The target is the cold shock-like protein CspA from Burkholderiales, one of a family of small proteins that bind single-stranded nucleic acids. The site is a β-sheet face rich in aromatic side chains and flanked by lysine-bearing loops.

Target sequence: MGIGIVKWFNDAKGFGFIEPEEGGEDVFAHFSAIQMDGFRTLKQGSKVTFDLVQGPKGKLAQNIQLLEPRPPRAERSPRPPSASEPGTAAYAE

The starting design is an 89-residue minibinder with three helices: MSPEEREMMAEMADIAEEFARRYVRRLRRRGRKLSEREIEDLAEEILREVERELERRKGLSPRQRRIMRRVSNAIFLYIYFLLEEYLNQ

Predicted structure:
Amino acid sequence: MGIGIVKWFNDAKGFGFIEPEEGGEDVFAHFSAIQMDGFRTLKQGSKVTFDLVQGPKGKLAQNIQLLEPRPPRAERSPRPPSASEPGTAAYAE
Amino acid sequence: MSPEEREMMAEMADIAEEFARRYVRRLRRRGRKLSEREIEDLAEEILREVERELERRKGLSPRQRRIMRRVSNAIFLYIYFLLEEYLNQ
């Protein structure tokens, strides 16, 4: 099992690369290897775990799972509501 | 990865889908499953056809050819997954 950071990922074609934390060559990531609900994609900068497999022209990632890092530049999660935001403090938490 | 490399990969992937679809259609008429090695060989052949087609469509500068070669392994792996999905699923 490896740990790495998503270097880039093309949503339209469903592939990209992971930079392994332990070093070495980048690892190819195909959307079919991603373990998540809904649209299977990766965001640049996300931290993931994966099984490293040797493929014919390079290393492949399988069983890719997010470690749930803060999104690097996506607006999927706008600034989280917290006690420091008075407007959102109107909710009972 | 540069915007130029991303654009090259997207364009090559589009061409690869066109060629892969043609091969799959022909192979399905024969009803033959391919081994992993045969899929690897076909993916390499399709990659070479993609490279030739890209050159034919737009003519590549020496810089663009270097970028194409730099991204070729990624496109090979993309083709490999396309073929595996289409032929043995």

All structures and effects here come from computational prediction, not measurement. Each variant is compared with the parent sequence, meaning the best design up to that point, and substitutions are always in the binder.

## Variant 1: Y78A

The Y78A variant is predicted to bind less tightly than the parent sequence. Tyr78, on helix 3, rests against the target's Lys13 and Phe15, and with alanine there the binder cannot be placed reliably. The ring probably supplies essential packing, and Tyr78 stays.

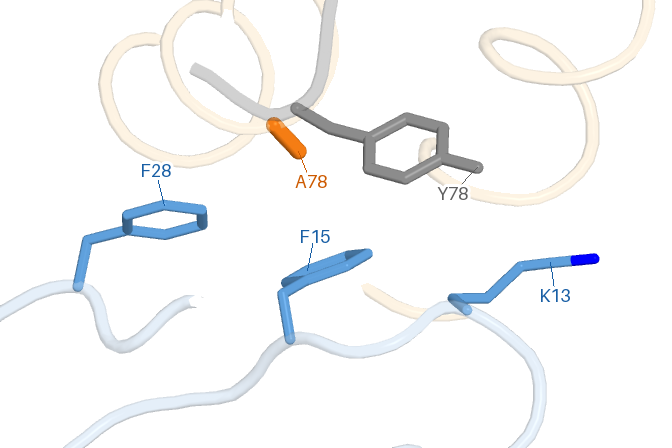
Y78A near target Lys13, Phe15 and Phe28, with the old side chain in gray, the new one in orange and target residues in blue. In every panel, a dashed line is a polar contact in that particular model; the text counts only contacts that most of the models share.

## Variant 2: M9A+A74G+Y78F

Think of M9A+A74G+Y78F as neutral for predicted binding. On helix 1, Ala9 keeps methionine's contact with target Trp8 but loses Phe15. On helix 3, Gly74 only grazes target Phe17, where alanine packed, and Phe28. Phe78 retains tyrosine's partners and adds target Phe28. Gains and losses may cancel, and the parent sequence is unchanged.

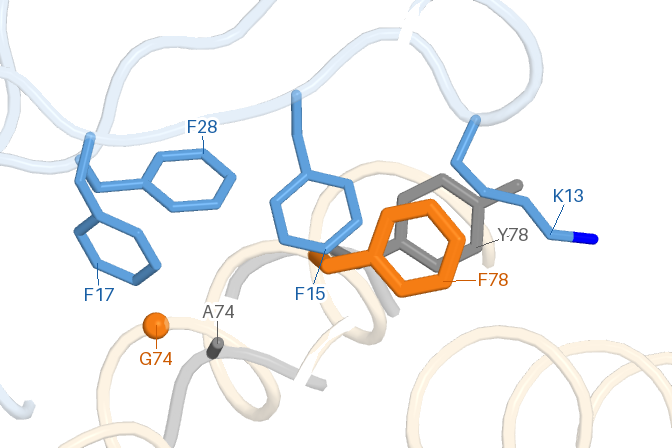
Y78F and A74G with target Lys13, Phe15, Phe17 and Phe28.

## Variant 3: A13D

Given A13D, the binder is expected to bind the target worse. Ala13 on helix 1 sits against target Lys13, and the aspartate variant has no dependable modelled arrangement. An acid beside a lysine sounds attractive, but burying a carboxylate in a snug spot may cost more than the charge pairing returns. Ala13 stays.

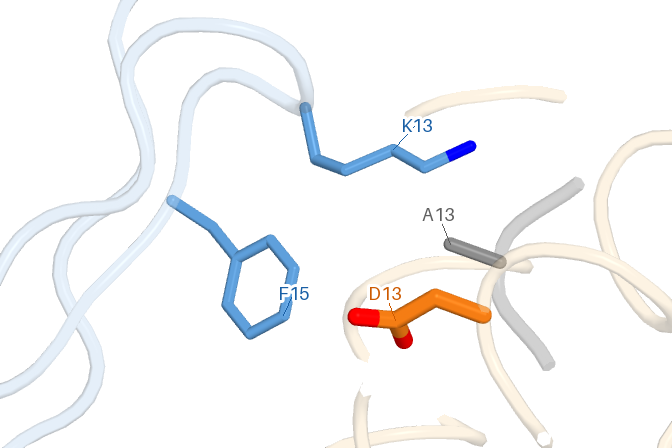
A13D with target Lys13 and Phe15.

## Variant 4: A74Y+Y78V

In terms of predicted binding, A74Y+Y78V is a step backward. In the parent sequence, Ala74 meets target Phe17 and Tyr78 meets target Lys13 and Phe15, whereas the variant yields no trustworthy complex. Losing the ring at 78 would fit the Y78A result, though a rigid ring at 74 could also interfere. Neither substitution is kept.

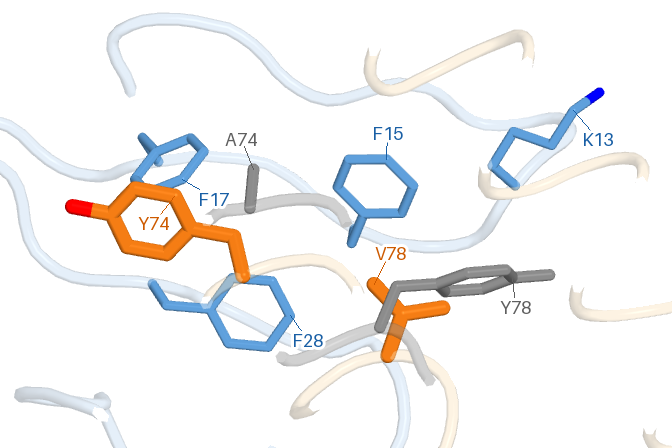
Y78V and A74Y with target Lys13, Phe15, Phe17 and Phe28.

## Variant 5: D14E+F81L

Applied to this binder, D14E+F81L is predicted to be neutral for binding. Glu14 on helix 1 preserves aspartate's salt bridge to target Lys13. Leu81 on helix 3 still covers target Phe28 and His30 but loses Leu60, while binder Leu77 picks up target Gly58. Conserving charge and hydrophobicity seems sufficient here, and the parent sequence stands.

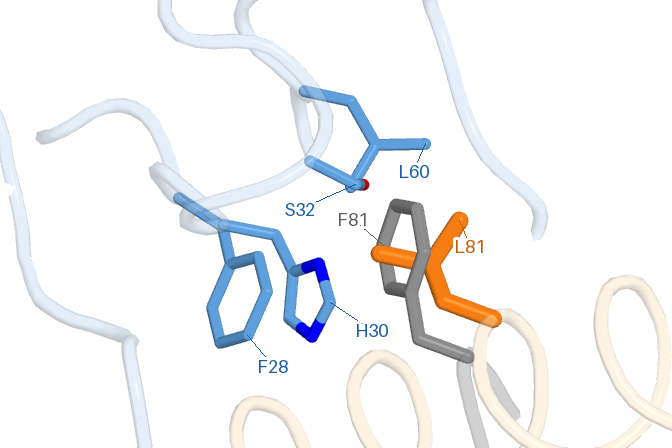
F81L with target Phe28, His30, Ser32 and Leu60.

## Variant 6: A74K+L77Y+Y78F

The modelled complex with the A74K+L77Y+Y78F variant is tighter than that of the parent sequence. Leu77 on helix 3 touches target Phe28, Pro56 and Leu60. Its replacement, Tyr77, keeps Phe28 and Leu60, lies along the target loop at Gly55, Lys57 and Gly58, and hydrogen-bonds to the backbone of the last two.

Lys74 maintains the contact with target Phe17, and Phe78 adds target Phe28. Binder Glu17 gains packing against target Lys13, while binder Glu40 and Phe76 let go of target Pro56. The hydrogen bonds are a plausible source of the gain, but this variant does not isolate them. All three substitutions enter the parent sequence.

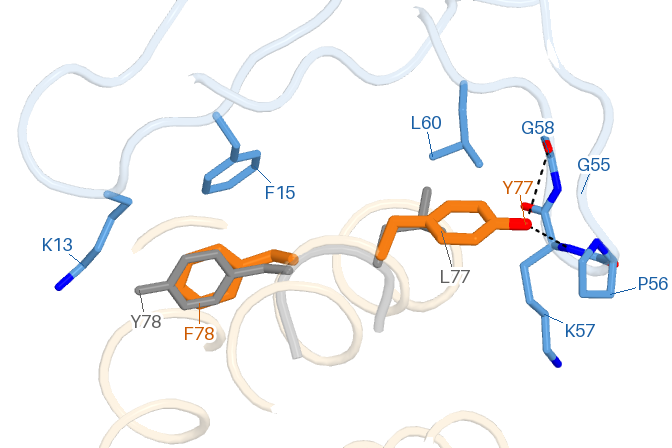
L77Y and Y78F with target Lys13, Phe15, Gly55 through Gly58, and Leu60.

## Variant 7: Y77F+F81Y

Think of Y77F+F81Y as a predicted downgrade to binding. Lacking the hydroxyl, Phe77 loses the backbone hydrogen bonds and the contact with target Gly55. Tyr81 stays on target Phe28 and His30 but loses Leu60. Either change could be responsible, and both are dropped.

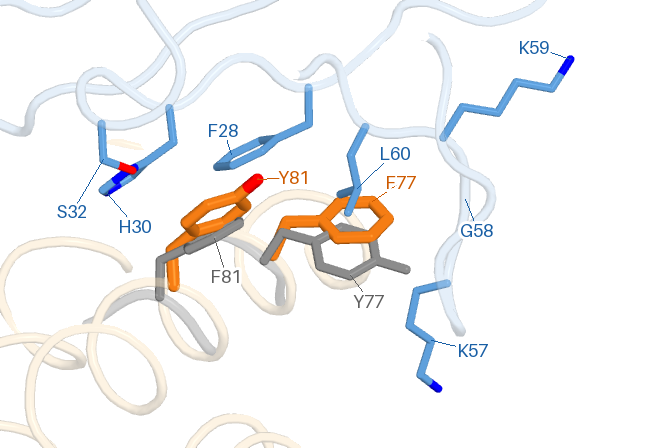
Y77F and F81Y with target Phe28, His30, Ser32 and Lys57 through Leu60.

## Variant 8: Y77M

If the binder is given Y77M, it is expected to bind worse. Methionine reaches target Phe28, Pro56, Lys57 and Leu60 but makes no hydrogen bonds to the loop. Binder Glu40 and Phe76 regain target Pro56, and binder Asp14 settles against target Lys13, without making up the difference. This single substitution suggests that tyrosine offers more than general hydrophobicity, and Tyr77 stays.

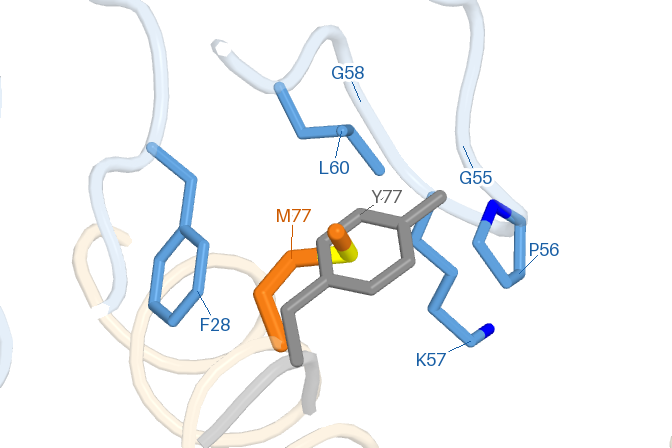
Y77M with target Phe28, Gly55 through Gly58, and Leu60.

## Variant 9: A10L

In terms of computed binding, A10L is an improvement over the parent sequence. Ala10 on helix 1 makes no consistent contact, whereas leucine reaches target Trp8, Asn10 and Phe15. Binder Met1 and Met9 also gain contact with target Phe17. Leucine probably fills an empty space over the aromatic face, and it is carried forward.

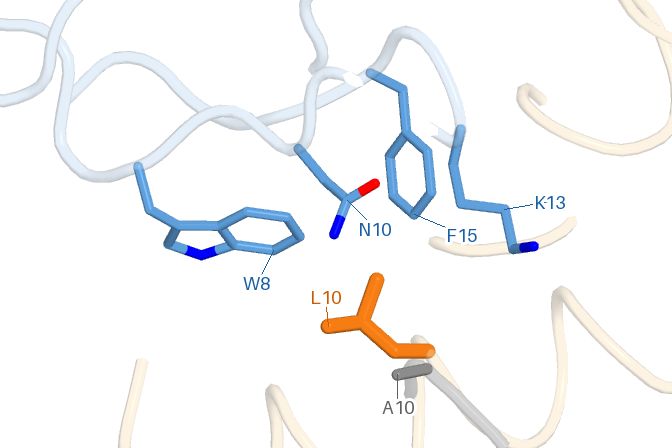
A10L with target Trp8, Asn10, Lys13 and Phe15.

## Variant 10: M1L

Applied to this binder, M1L is predicted to be detrimental to binding. At the binder's N-terminus, methionine and leucine both lie against target Trp8 and Phe17, so the contacts do not explain the loss. Met1 stays.

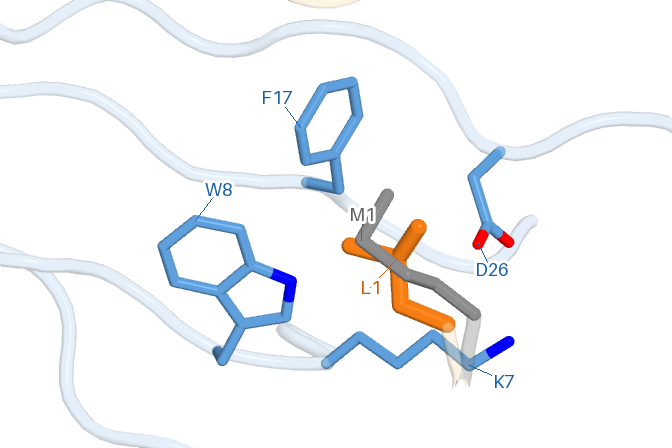
M1L with target Lys7, Trp8, Phe17 and Asp26.

## Variant 11: L10F+E44F

The L10F+E44F variant is modelled as binding less tightly than the parent sequence. Phe10 keeps leucine's partners and adds target Lys13. On helix 2, Phe44 trades glutamate's salt bridge with target Lys57 for packing against Pro56 and Lys57. Binder Tyr77 also loses its hydrogen bond to target Lys57, and binder Met1 leaves target Phe17. The lost polar interactions may outweigh the extra packing, though neither substitution can be blamed alone. Both are discarded.

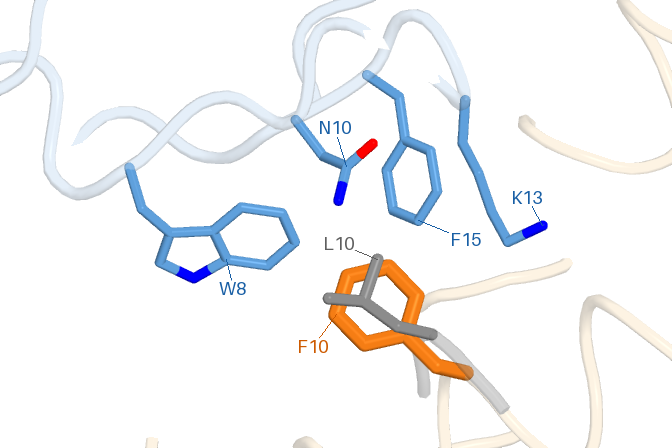
L10F with target Trp8, Asn10, Lys13 and Phe15.

## Variant 12: L10Q+F81Y

Think of L10Q+F81Y as a downgrade in predicted binding. Gln10 gives up target Trp8 and Phe15 and merely brushes Asn10 and Lys13. Binder Ile75 loses target Phe15 as well, while binder Met1 gains target Lys7. Tyr81 keeps target Phe28 and His30. A polar residue at 10 probably suits the aromatic patch poorly, but F81Y may contribute too. The parent sequence is retained.

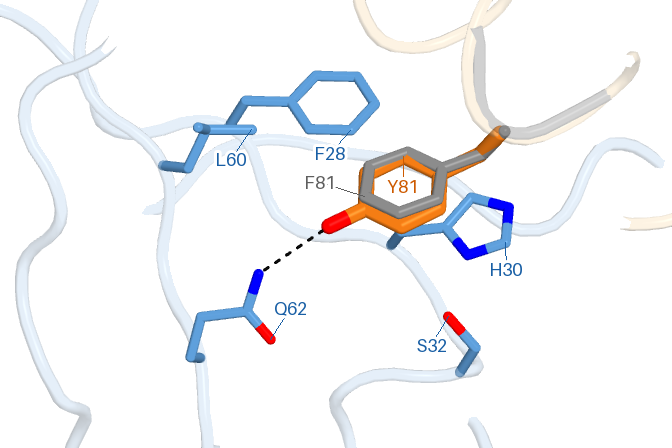
F81Y with target Phe28, His30, Ser32, Leu60 and Gln62.

## Variant 13: S2V+L87M

With S2V+L87M, the binder is expected to bind the target better. Neither position 2 on helix 1 nor position 87 on helix 3 touches the target consistently before or after the change, so the contacts leave this gain unexplained. Both substitutions join the parent sequence.

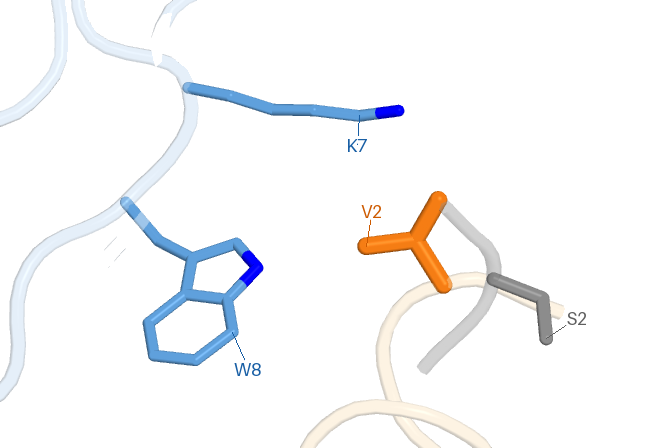
S2V with target Lys7 and Trp8.

## Variant 14: R6K+Y77D

For predicted binding, R6K+Y77D is a step backward from the parent sequence. Lys6 on helix 1 leans on target Trp8 just as arginine does. Asp77 retains only target Phe28 and Leu60, losing the loop packing and hydrogen bonds. A short, charged side chain beside hydrophobic residues is the likelier culprit, in keeping with the other replacements of Tyr77. Neither change is kept.

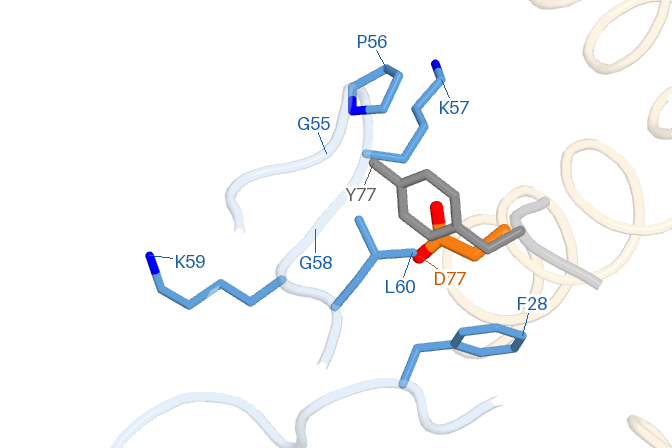
Y77D with target Phe28 and Gly55 through Leu60.

## Variant 15: E44N+F78W

Applied to this binder, E44N+F78W is predicted to harm binding. Asn44 replaces the salt bridge to target Lys57 with a hydrogen bond. Trp78 keeps phenylalanine's partners and hydrogen-bonds to the backbone of target Lys13, but binder Glu17 loses its packing on that lysine. The missing charge, the larger ring or both may be at fault. Glu44 and Phe78 stay.

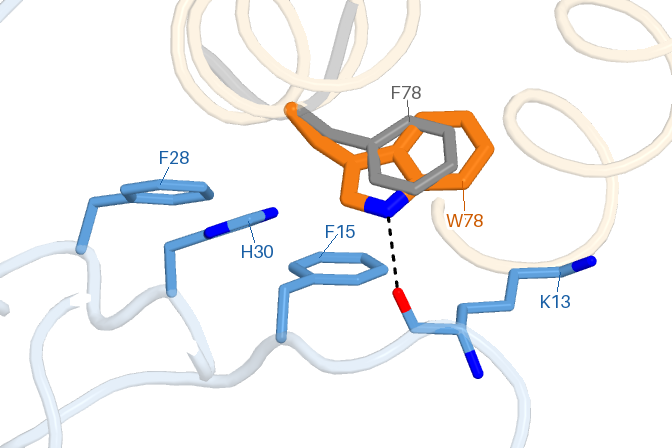
F78W with target Lys13, Phe15, Phe28 and His30.

## Variant 16: M9A+V71I

The complex with the M9A+V71I variant is predicted to be tighter than that of the parent sequence. Ala9 keeps target Trp8 but releases Phe17, which Ile71 on helix 3 now reaches from a position where valine makes no lasting contact. Binder Glu5 also settles on target Phe17 and forms a salt bridge with target Lys7, although it comes close to the like-charged Asp26. Trimming one side chain may make room for others, but the two substitutions are not separated here. Both are kept.

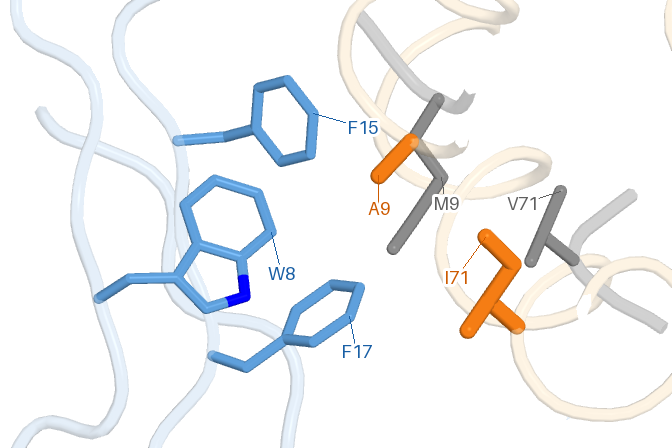
M9A and V71I with target Trp8, Phe15 and Phe17.

## The final design

The best design overall is variant 16, which carries S2V+M9A+A10L+V71I+A74K+L77Y+Y78F+L87M. It is predicted to bind far better than the starting design, and its interface is modelled with confidence.

Final sequence: MVPEEREMALEMADIAEEFARRYVRRLRRRGRKLSEREIEDLAEEILREVERELERRKGLSPRQRRIMRRISNKIFYFIYFLLEEYMNQ

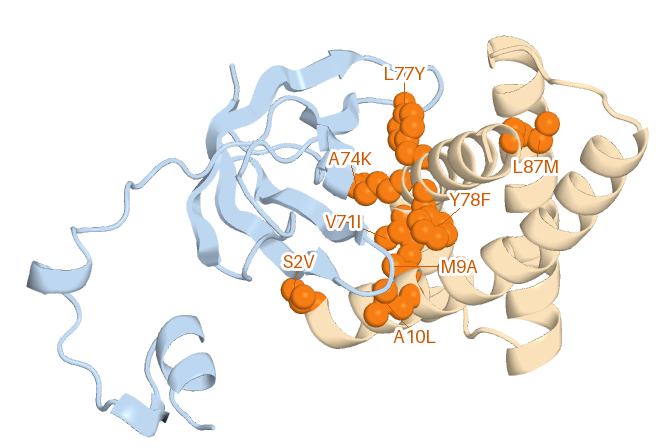
The whole final complex, with the target in pale blue, the binder in pale orange and side chains that differ from the start as orange spheres.

## What this target wants

The predictions favor hydrophobic cover over the aromatic face, supplied by helices 1 and 3. That means leucine at binder position 10 against target Trp8 and Phe15, and a phenylalanine-sized ring at 78 against target Lys13, Phe15 and Phe28. Position 81 suits phenylalanine, or perhaps leucine, over target Phe28 and His30. Binder Ile71 and Lys74 cover target Phe17, and in the final model Lys74 also hydrogen-bonds to the backbone of target Asp26, though neither is tested alone.

Around the rim, the predictions favor specific polar partners. The clearest is tyrosine at 77, which both packs and hydrogen-bonds to the target backbone at Lys57 and Gly58. Binder acids pair with the target's lysines: Glu5 with Lys7, Asp14 and Glu17 with Lys13, and Glu44 with Lys57.

The predictions argue against shrinking position 78, putting aspartate at 13, replacing Tyr77 or swapping Met1 for leucine. Variants with glutamine or phenylalanine at 10, an uncharged residue at 44, tryptophan at 78 or tyrosine at 81 also fare worse, but those warnings are less certain because each comes from a paired substitution.